The target is a KTSC domain-containing protein from Actinomycetes.

Target sequence: MRRRAVESSSVRSVGWSDGTLELEYVNGYVYQYLDVPQPTFAALMAASSIGAYVNEHIKPYYDFRES

Starting nanobody binder, numbered sequentially like the target: QVQLVESGGGLVQAGGSLRLSCAASGSVSSIIAVGWYRQAPGKERELVAAIRLSSGRPYYADSVKGRFTISRDNAKNTVYLQMNSLKPEDTAVYYCAAPTRLTAGLYWGQGTQVTVSS

Here is the predicted structure of the unmutated complex.
Amino acid sequence: MRRRAVESSSVRSVGWSDGTLELEYVNGYVYQYLDVPQPTFAALMAASSIGAYVNEHIKPYYDFRES
Amino acid sequence: QVQLVESGGGLVQAGGSLRLSCAASGSVSSIIAVGWYRQAPGKERELVAAIRLSSGRPYYADSVKGRFTISRDNAKNTVYLQMNSLKPEDTAVYYCAAPTRLTAGLYWGQGTQVTVSS
Repeated sequence: MRRRAVESSSVRSVGWSDGTLELEYVNGYVYQYLDVPQPTFAALMAASSIGAYVNEHIKPYYDFRES
Repeated sequence: QVQLVESGGGLVQAGGSLRLSCAASGSVSSIIAVGWYRQAPGKERELVAAIRLSSGRPYYADSVKGRFTISRDNAKNTVYLQMNSLKPEDTAVYYCAAPTRLTAGLYWGQGTQVTVSS
């Protein structure tokens, strides 16, 4: 999956494809969050703090796997 | 369209326990997770706990870890929040919420008051 670099203290890059949200963290870990709607991905990319959005709106609600 | 209804709030002494319920109705198959939020007077609403309905994997805020337990009964379309070792700081209106599939927003319940007296 292609990712875009983002401005965040905790997240290096973000990608979305077919309901899968992929986050590369600055510590090198890559996580795939499952069944994430496109509007939620758009809101993440538009958030004033990508890291805060992930902690508040992604991590609590979506199942994930390490990549 | 999903409706969420909270119940189980009330008045309890510090150190006591309460169990909240969040019953879902309507298009319940579209719900993948349920979260519990609380809002104390003059404070912003904060996420307390959440559960992913398929896996049962919980999430807890640091302030409630070890005291609160979230669970689900998928056959009843109900999510529970067991609150133990309650403190006056836990006093708030508790809301359940669920992510929508159509927007970045949440479905919200009406809230249930929890009051913990010292």

The structures and binding effects described here may be plausible, but all are computed rather than measured.

## Candidate 1: S55R

S55R, in the binder's CDR2, is predicted to disfavor binding. Serine hydrogen-bonds to target D63, whereas the arginine variant cannot be placed reliably. Although arginine complements aspartate in charge, it may be too long for this spot. The starting design remains the template, the best design so far, on which each candidate is built and judged.

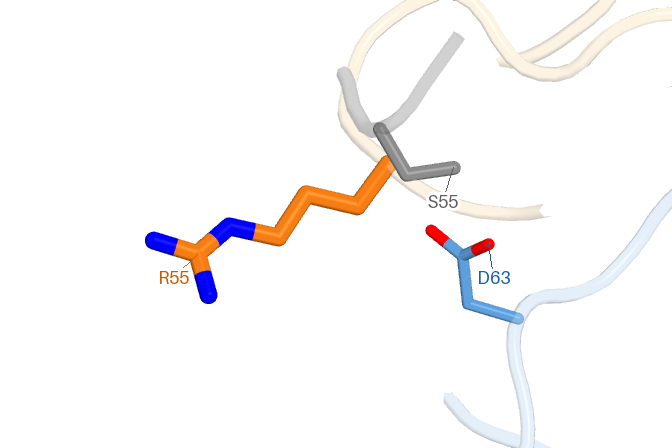
S55R near target D63, overlaid on the template's pose, with the old side chain gray, the new one orange and target residues blue. In every panel, a dashed line is a polar contact in that particular model; the text follows the consensus of the predictions, so the two can differ.

## Candidate 2: R57G

The R57G variant is predicted to perform better than the template. This CDR2 arginine rests against target F64, while glycine makes no lasting contact. Elsewhere, binder R52 gains contact with target P60, so removing a bulky neighbor may let it settle differently. R57G is carried forward.

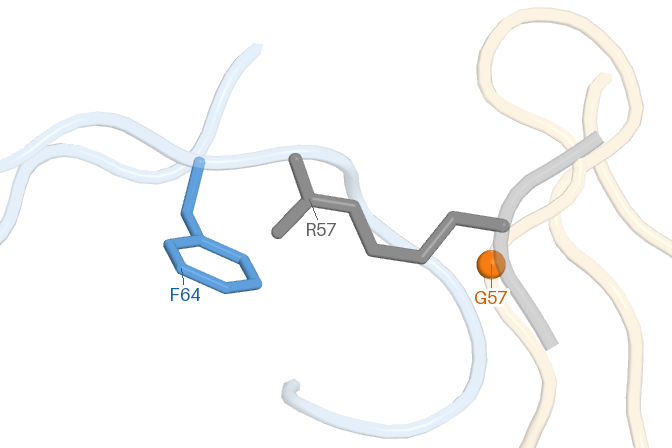
R57G with target F64.

## Candidate 3: P99V

Predicted binding with P99V worsens sharply. The CDR3 proline lies against the ring of target Y61, and with valine the docking becomes uncertain. Both residues are nonpolar, suggesting that proline's shape or its restraint on the backbone matters.

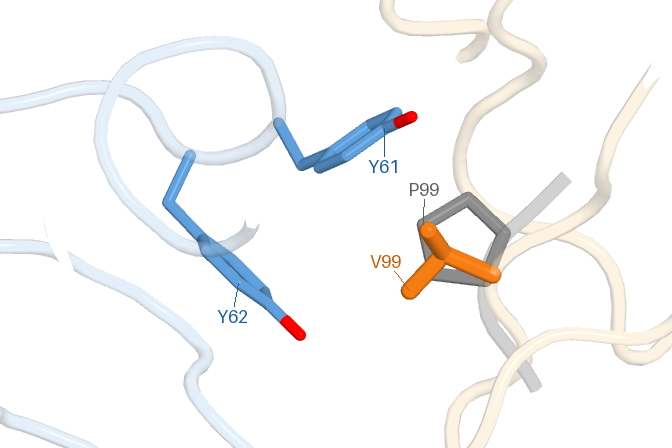
P99V with target Y61 and Y62.

## Candidate 4: L106N

L106N pushes predicted binding far downward. This CDR3 leucine only grazes target Y61, yet asparagine leaves no dependable model of the complex. So light a contact hardly explains the loss; leucine may help support the loop itself.

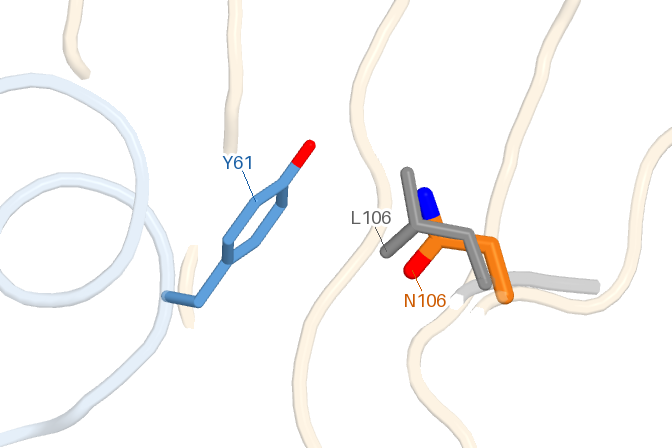
L106N near target Y61, overlaid on the template's pose.

## Candidate 5: G57R+L106N

G57R+L106N is expected to strongly disfavor binding. Binder G57 has no regular partner and L106 brushes target Y61; with both replaced, the binding mode is unresolved. L106N does comparable harm alone, so this says little about arginine at 57.

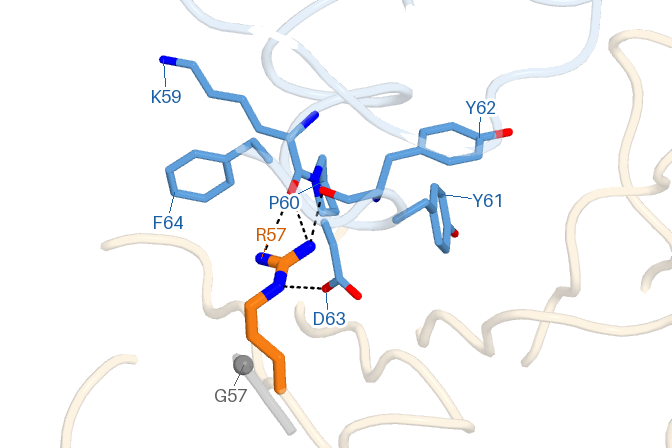
G57R with target K59 through F64.

## Candidate 6: P99K

The P99K variant performs far worse than the template in the prediction. Proline's contact with target Y61 gives way to an uncertain arrangement. Lysine is flexible and charged, and like valine it probably cannot reproduce the fit of the compact ring.

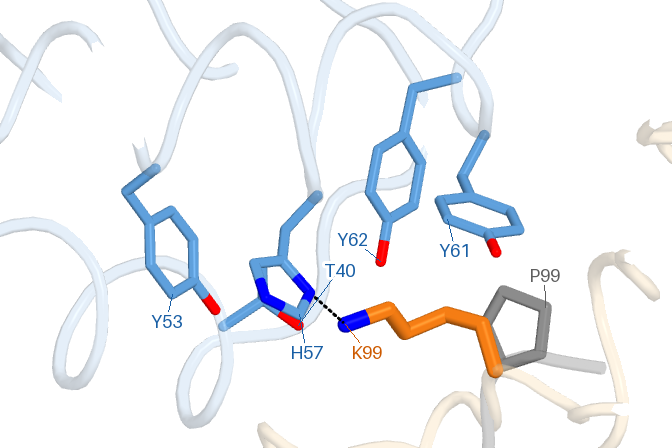
P99K with target T40, Y53, H57, Y61 and Y62.

## Candidate 7: R101L+A104R

Modelled binding with R101L+A104R worsens greatly. In the template's CDR3, R101 hydrogen-bonds to the backbone of target D35 and leans on D35 and P37, while A104 skims target P39, T40, A43 and Y53. The variant has no trustworthy placement. Leucine cannot donate that bond and arginine could crowd position 104, but their effects cannot be separated.

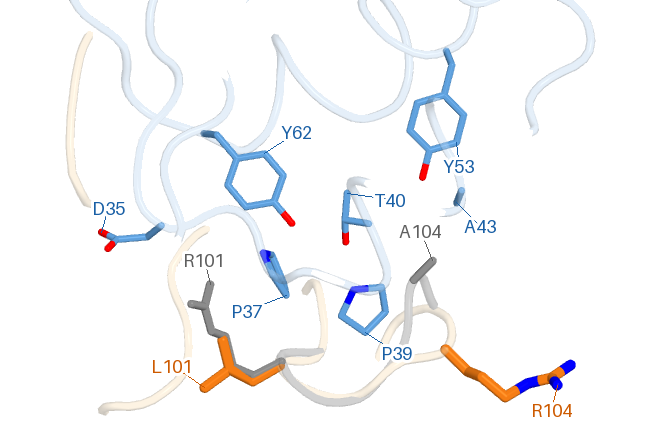
R101L+A104R near target D35, P37, P39, T40, A43 and Y53, overlaid on the template's pose.

## Candidate 8: T103R

T103R drives computed binding steeply downward. The CDR3 threonine lightly touches target P39 and T40, and with arginine the complex is poorly defined. A long, charged side chain may be hard to fit beside this uncharged stretch of helix.

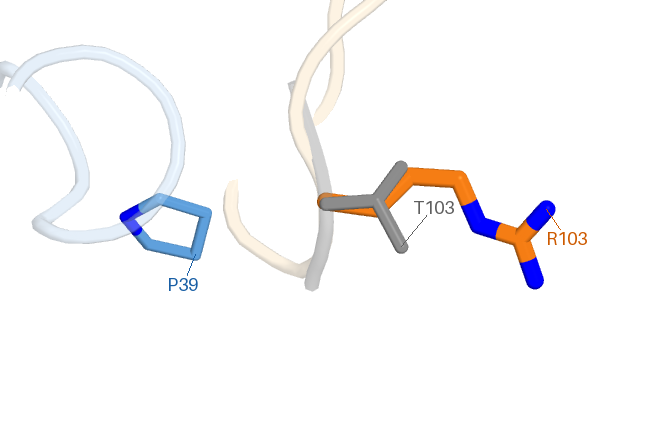
T103R with target P39.

## Candidate 9: R52A

R52A, in CDR2, is predicted to weigh heavily against binding. Arginine hydrogen-bonds to the backbone of target K59, lies along P60, Y61 and Y62, and forms a salt bridge with D63. With alanine, no reliable pose emerges, plausibly because a methyl group offers neither reach nor polar bonding.

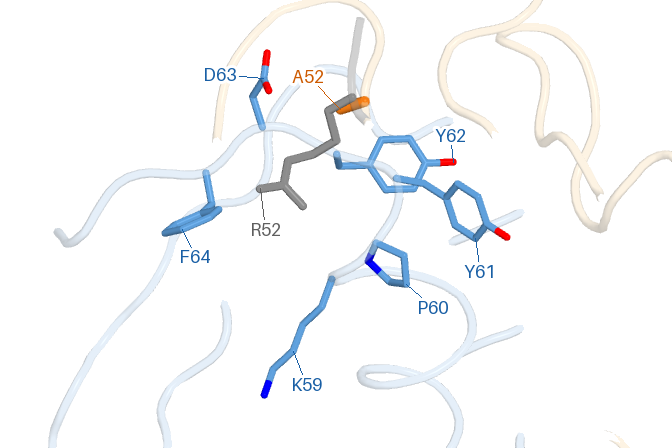
R52A with target K59 through F64.

## Candidate 10: R101H

The R101H variant is expected to fare much worse than the template. Histidine loses arginine's hydrogen bond and contact with target D35, and only brushes P37; it is probably too short. Binder Y59 also loses contact with target P60, and a new hydrogen bond from binder S54 to target D63 does not make up the difference.

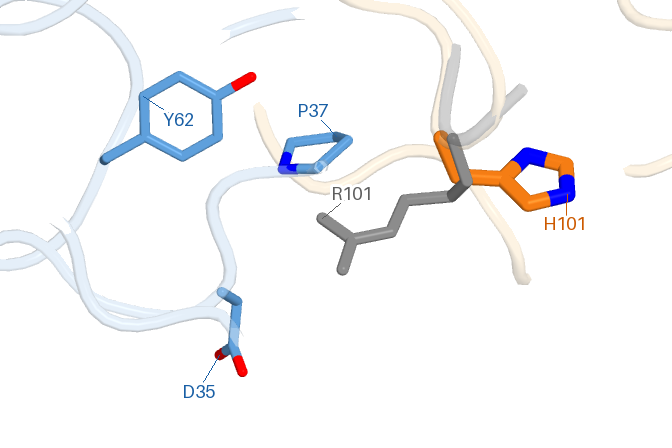
R101H with target D35, P37 and Y62.

## Candidate 11: R101F

Predicted binding with R101F deteriorates badly. Arginine's hold on target D35 and P37 is replaced by doubtful docking. An aromatic ring could in principle cover a proline, but it cannot donate a hydrogen bond to D35, so bulk alone seems insufficient.

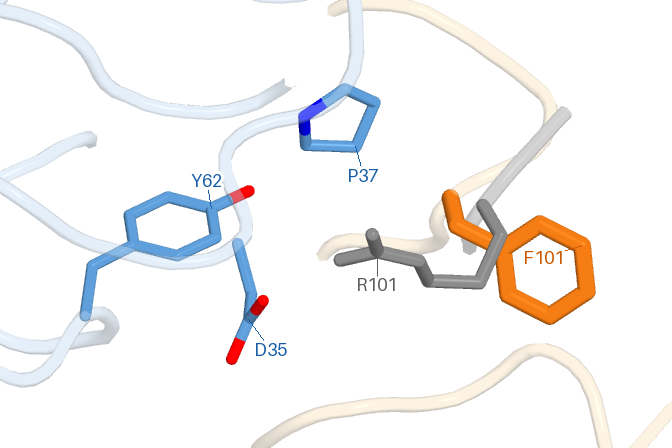
R101F with target D35, P37 and Y62.

## Candidate 12: S55K

S55K sends modelled binding far downward. Serine hydrogen-bonds to target D63, while the lysine variant has no well-defined position on the target. Together with S55R, this suggests that a short hydroxyl suits the site better than a long, positive side chain.

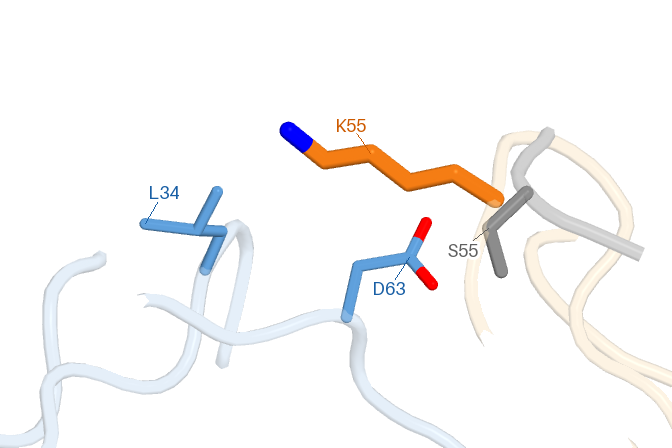
S55K near target L34 and D63, overlaid on the template's pose.

## Candidate 13: S55G+L106V

S55G+L106V is computed to strongly disfavor binding. Glycine removes the hydroxyl that bonds to target D63, and valine shortens the side chain that grazes target Y61. The resulting complex is uncertain, and either substitution could be responsible.

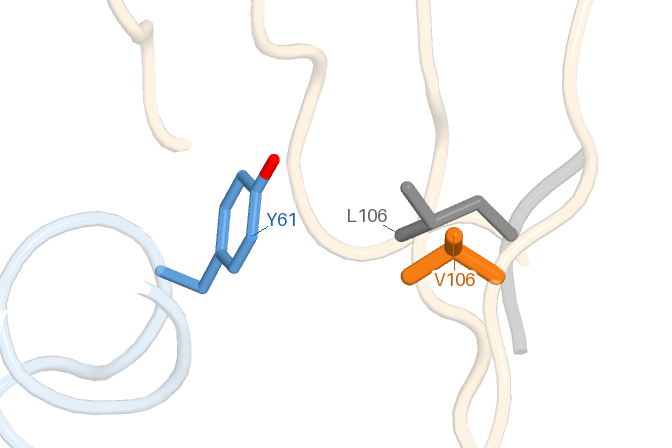
L106V with target Y61.

## Candidate 14: R52N+T100N

The R52N+T100N variant is predicted to outperform the template. Binder position 52 gives up its salt bridge and broad contacts, and asparagine instead hydrogen-bonds to the backbone of target Y61 while still touching D63. In CDR3, T100 grazes target P37, whereas N100 has no steady partner.

A compact amide may supply the polar bonding that alanine lacks, though neither substitution can be credited alone. Both join R57G in the template.

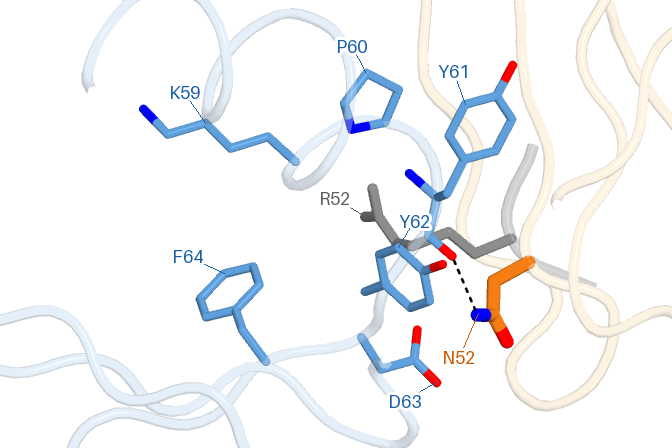
R52N with target K59 through F64.

## Candidate 15: P99K

On the updated template, predicted binding with P99K again worsens sharply. Proline still rests against target Y61, and lysine again leaves the docking unsettled. The preference for proline apparently survives the changes at binder positions 52 and 100.

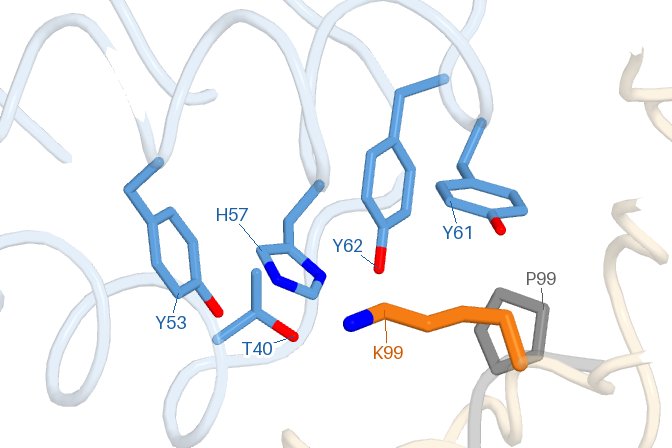
P99K with target T40, Y53, H57, Y61 and Y62.

## Candidate 16: N52E+R101Q

N52E+R101Q pulls expected binding far downward. Binder N52 and R101 hydrogen-bond to the backbones of target Y61 and D35, respectively, and the variant yields no credible pose. Glutamate could be repelled by target D63, while glutamine lacks arginine's reach and charge; either or both may matter.

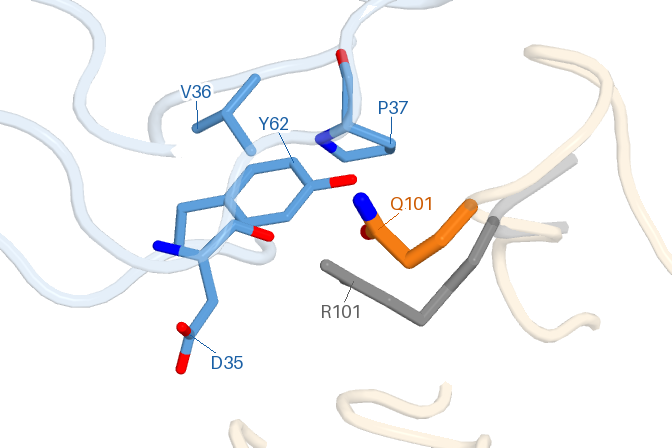
R101Q near target D35, V36, P37 and Y62, overlaid on the template's pose.

## Candidate 17: I32Q

I32Q, in CDR1, has a roughly neutral influence on predicted binding. Glutamine keeps isoleucine's contact with target Y62 and adds a hydrogen bond to the backbone of target D35. The cost of taking a polar group out of water may offset that bond. The template keeps I32.

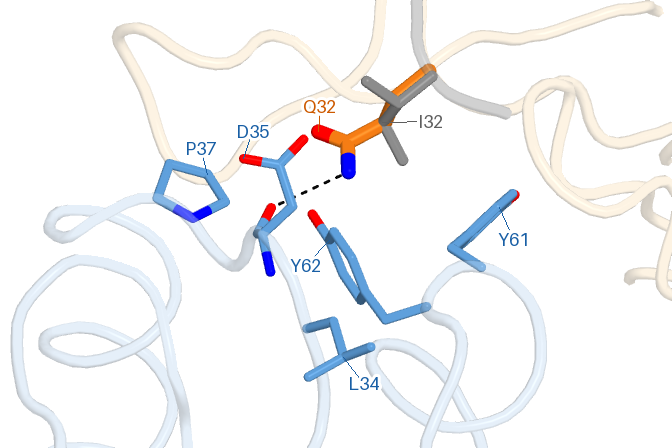
I32Q with target L34, D35, P37, Y61 and Y62.

## Candidate 18: G57R

The G57R variant performs better than the template in the prediction. Glycine has no stable contact, and arginine once more lies against target F64. This reverses an earlier gain, so context appears to matter: with asparagine now at binder position 52, R57 may no longer compete with a neighboring arginine. G57R is carried forward.

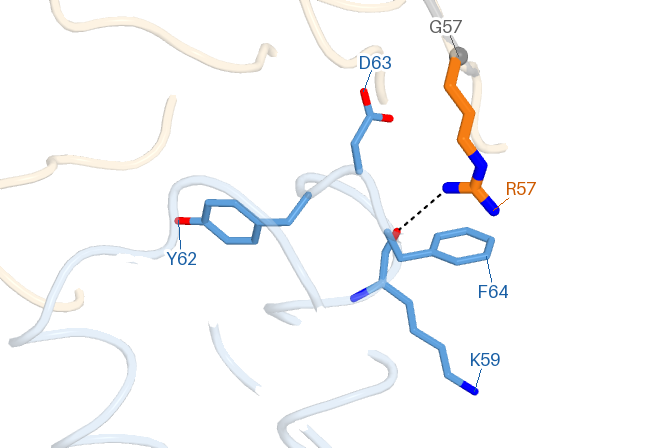
G57R with target K59, Y62, D63 and F64.

## Candidate 19: R101E

Computed binding with R101E worsens. In this template, arginine forms a salt bridge with target D35 alongside its backbone hydrogen bond and its contact with P37. Glutamate only skims target P37 and P39, probably because it carries the same charge as D35 and cannot donate the bond. R101 stays.

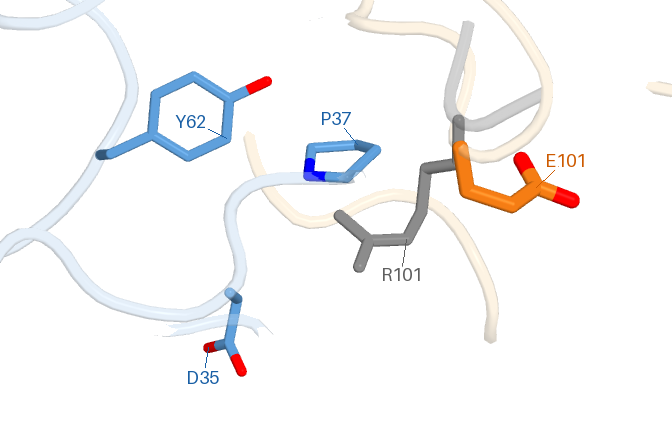
R101E with target D35, P37 and Y62.

## What the predictions favor

The best design is candidate 18, which differs from the start only by R52N+T100N. It is predicted to bind far better than the starting design, with a confidently modelled interface.

Final sequence: QVQLVESGGGLVQAGGSLRLSCAASGSVSSIIAVGWYRQAPGKERELVAAINLSSGRPYYADSVKGRFTISRDNAKNTVYLQMNSLKPEDTAVYYCAAPNRLTAGLYWGQGTQVTVSS

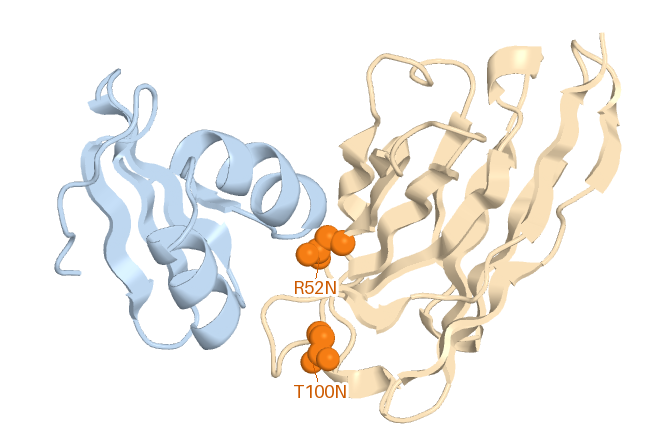
The final complex, with the target pale blue, the binder pale orange and side chains that differ from the start as orange spheres.

The predictions favor a close fit around target P60, Y61 and Y62. Binder A33, A50 and P99 meet Y61, and framework Y37 hydrogen-bonds to it. Binder L47, A50 and Y59 cover P60, while isoleucine or glutamine at 32 serves against Y62. Of these positions only 32 and 99 are varied, and 99 prefers proline to valine or lysine.

Around target D63, the favored binder residues are short and polar: serine at 55, and asparagine at 52, introduced together with N100. Arginine at 57 covers target F64 and helps in that setting, though glycine does better in the R52 background. At target D35 and P37, the preference is for arginine at binder 101, with its reach, positive charge and hydrogen-bond donors.

The predictions argue against long, positive side chains at binder 55 or 103, alanine at 52, asparagine at 106, and ring-bearing or acidic replacements at 101. Even lightly touching CDR3 residues can be sensitive to change, and an extra hydrogen bond or an opposite charge does not by itself improve predicted binding.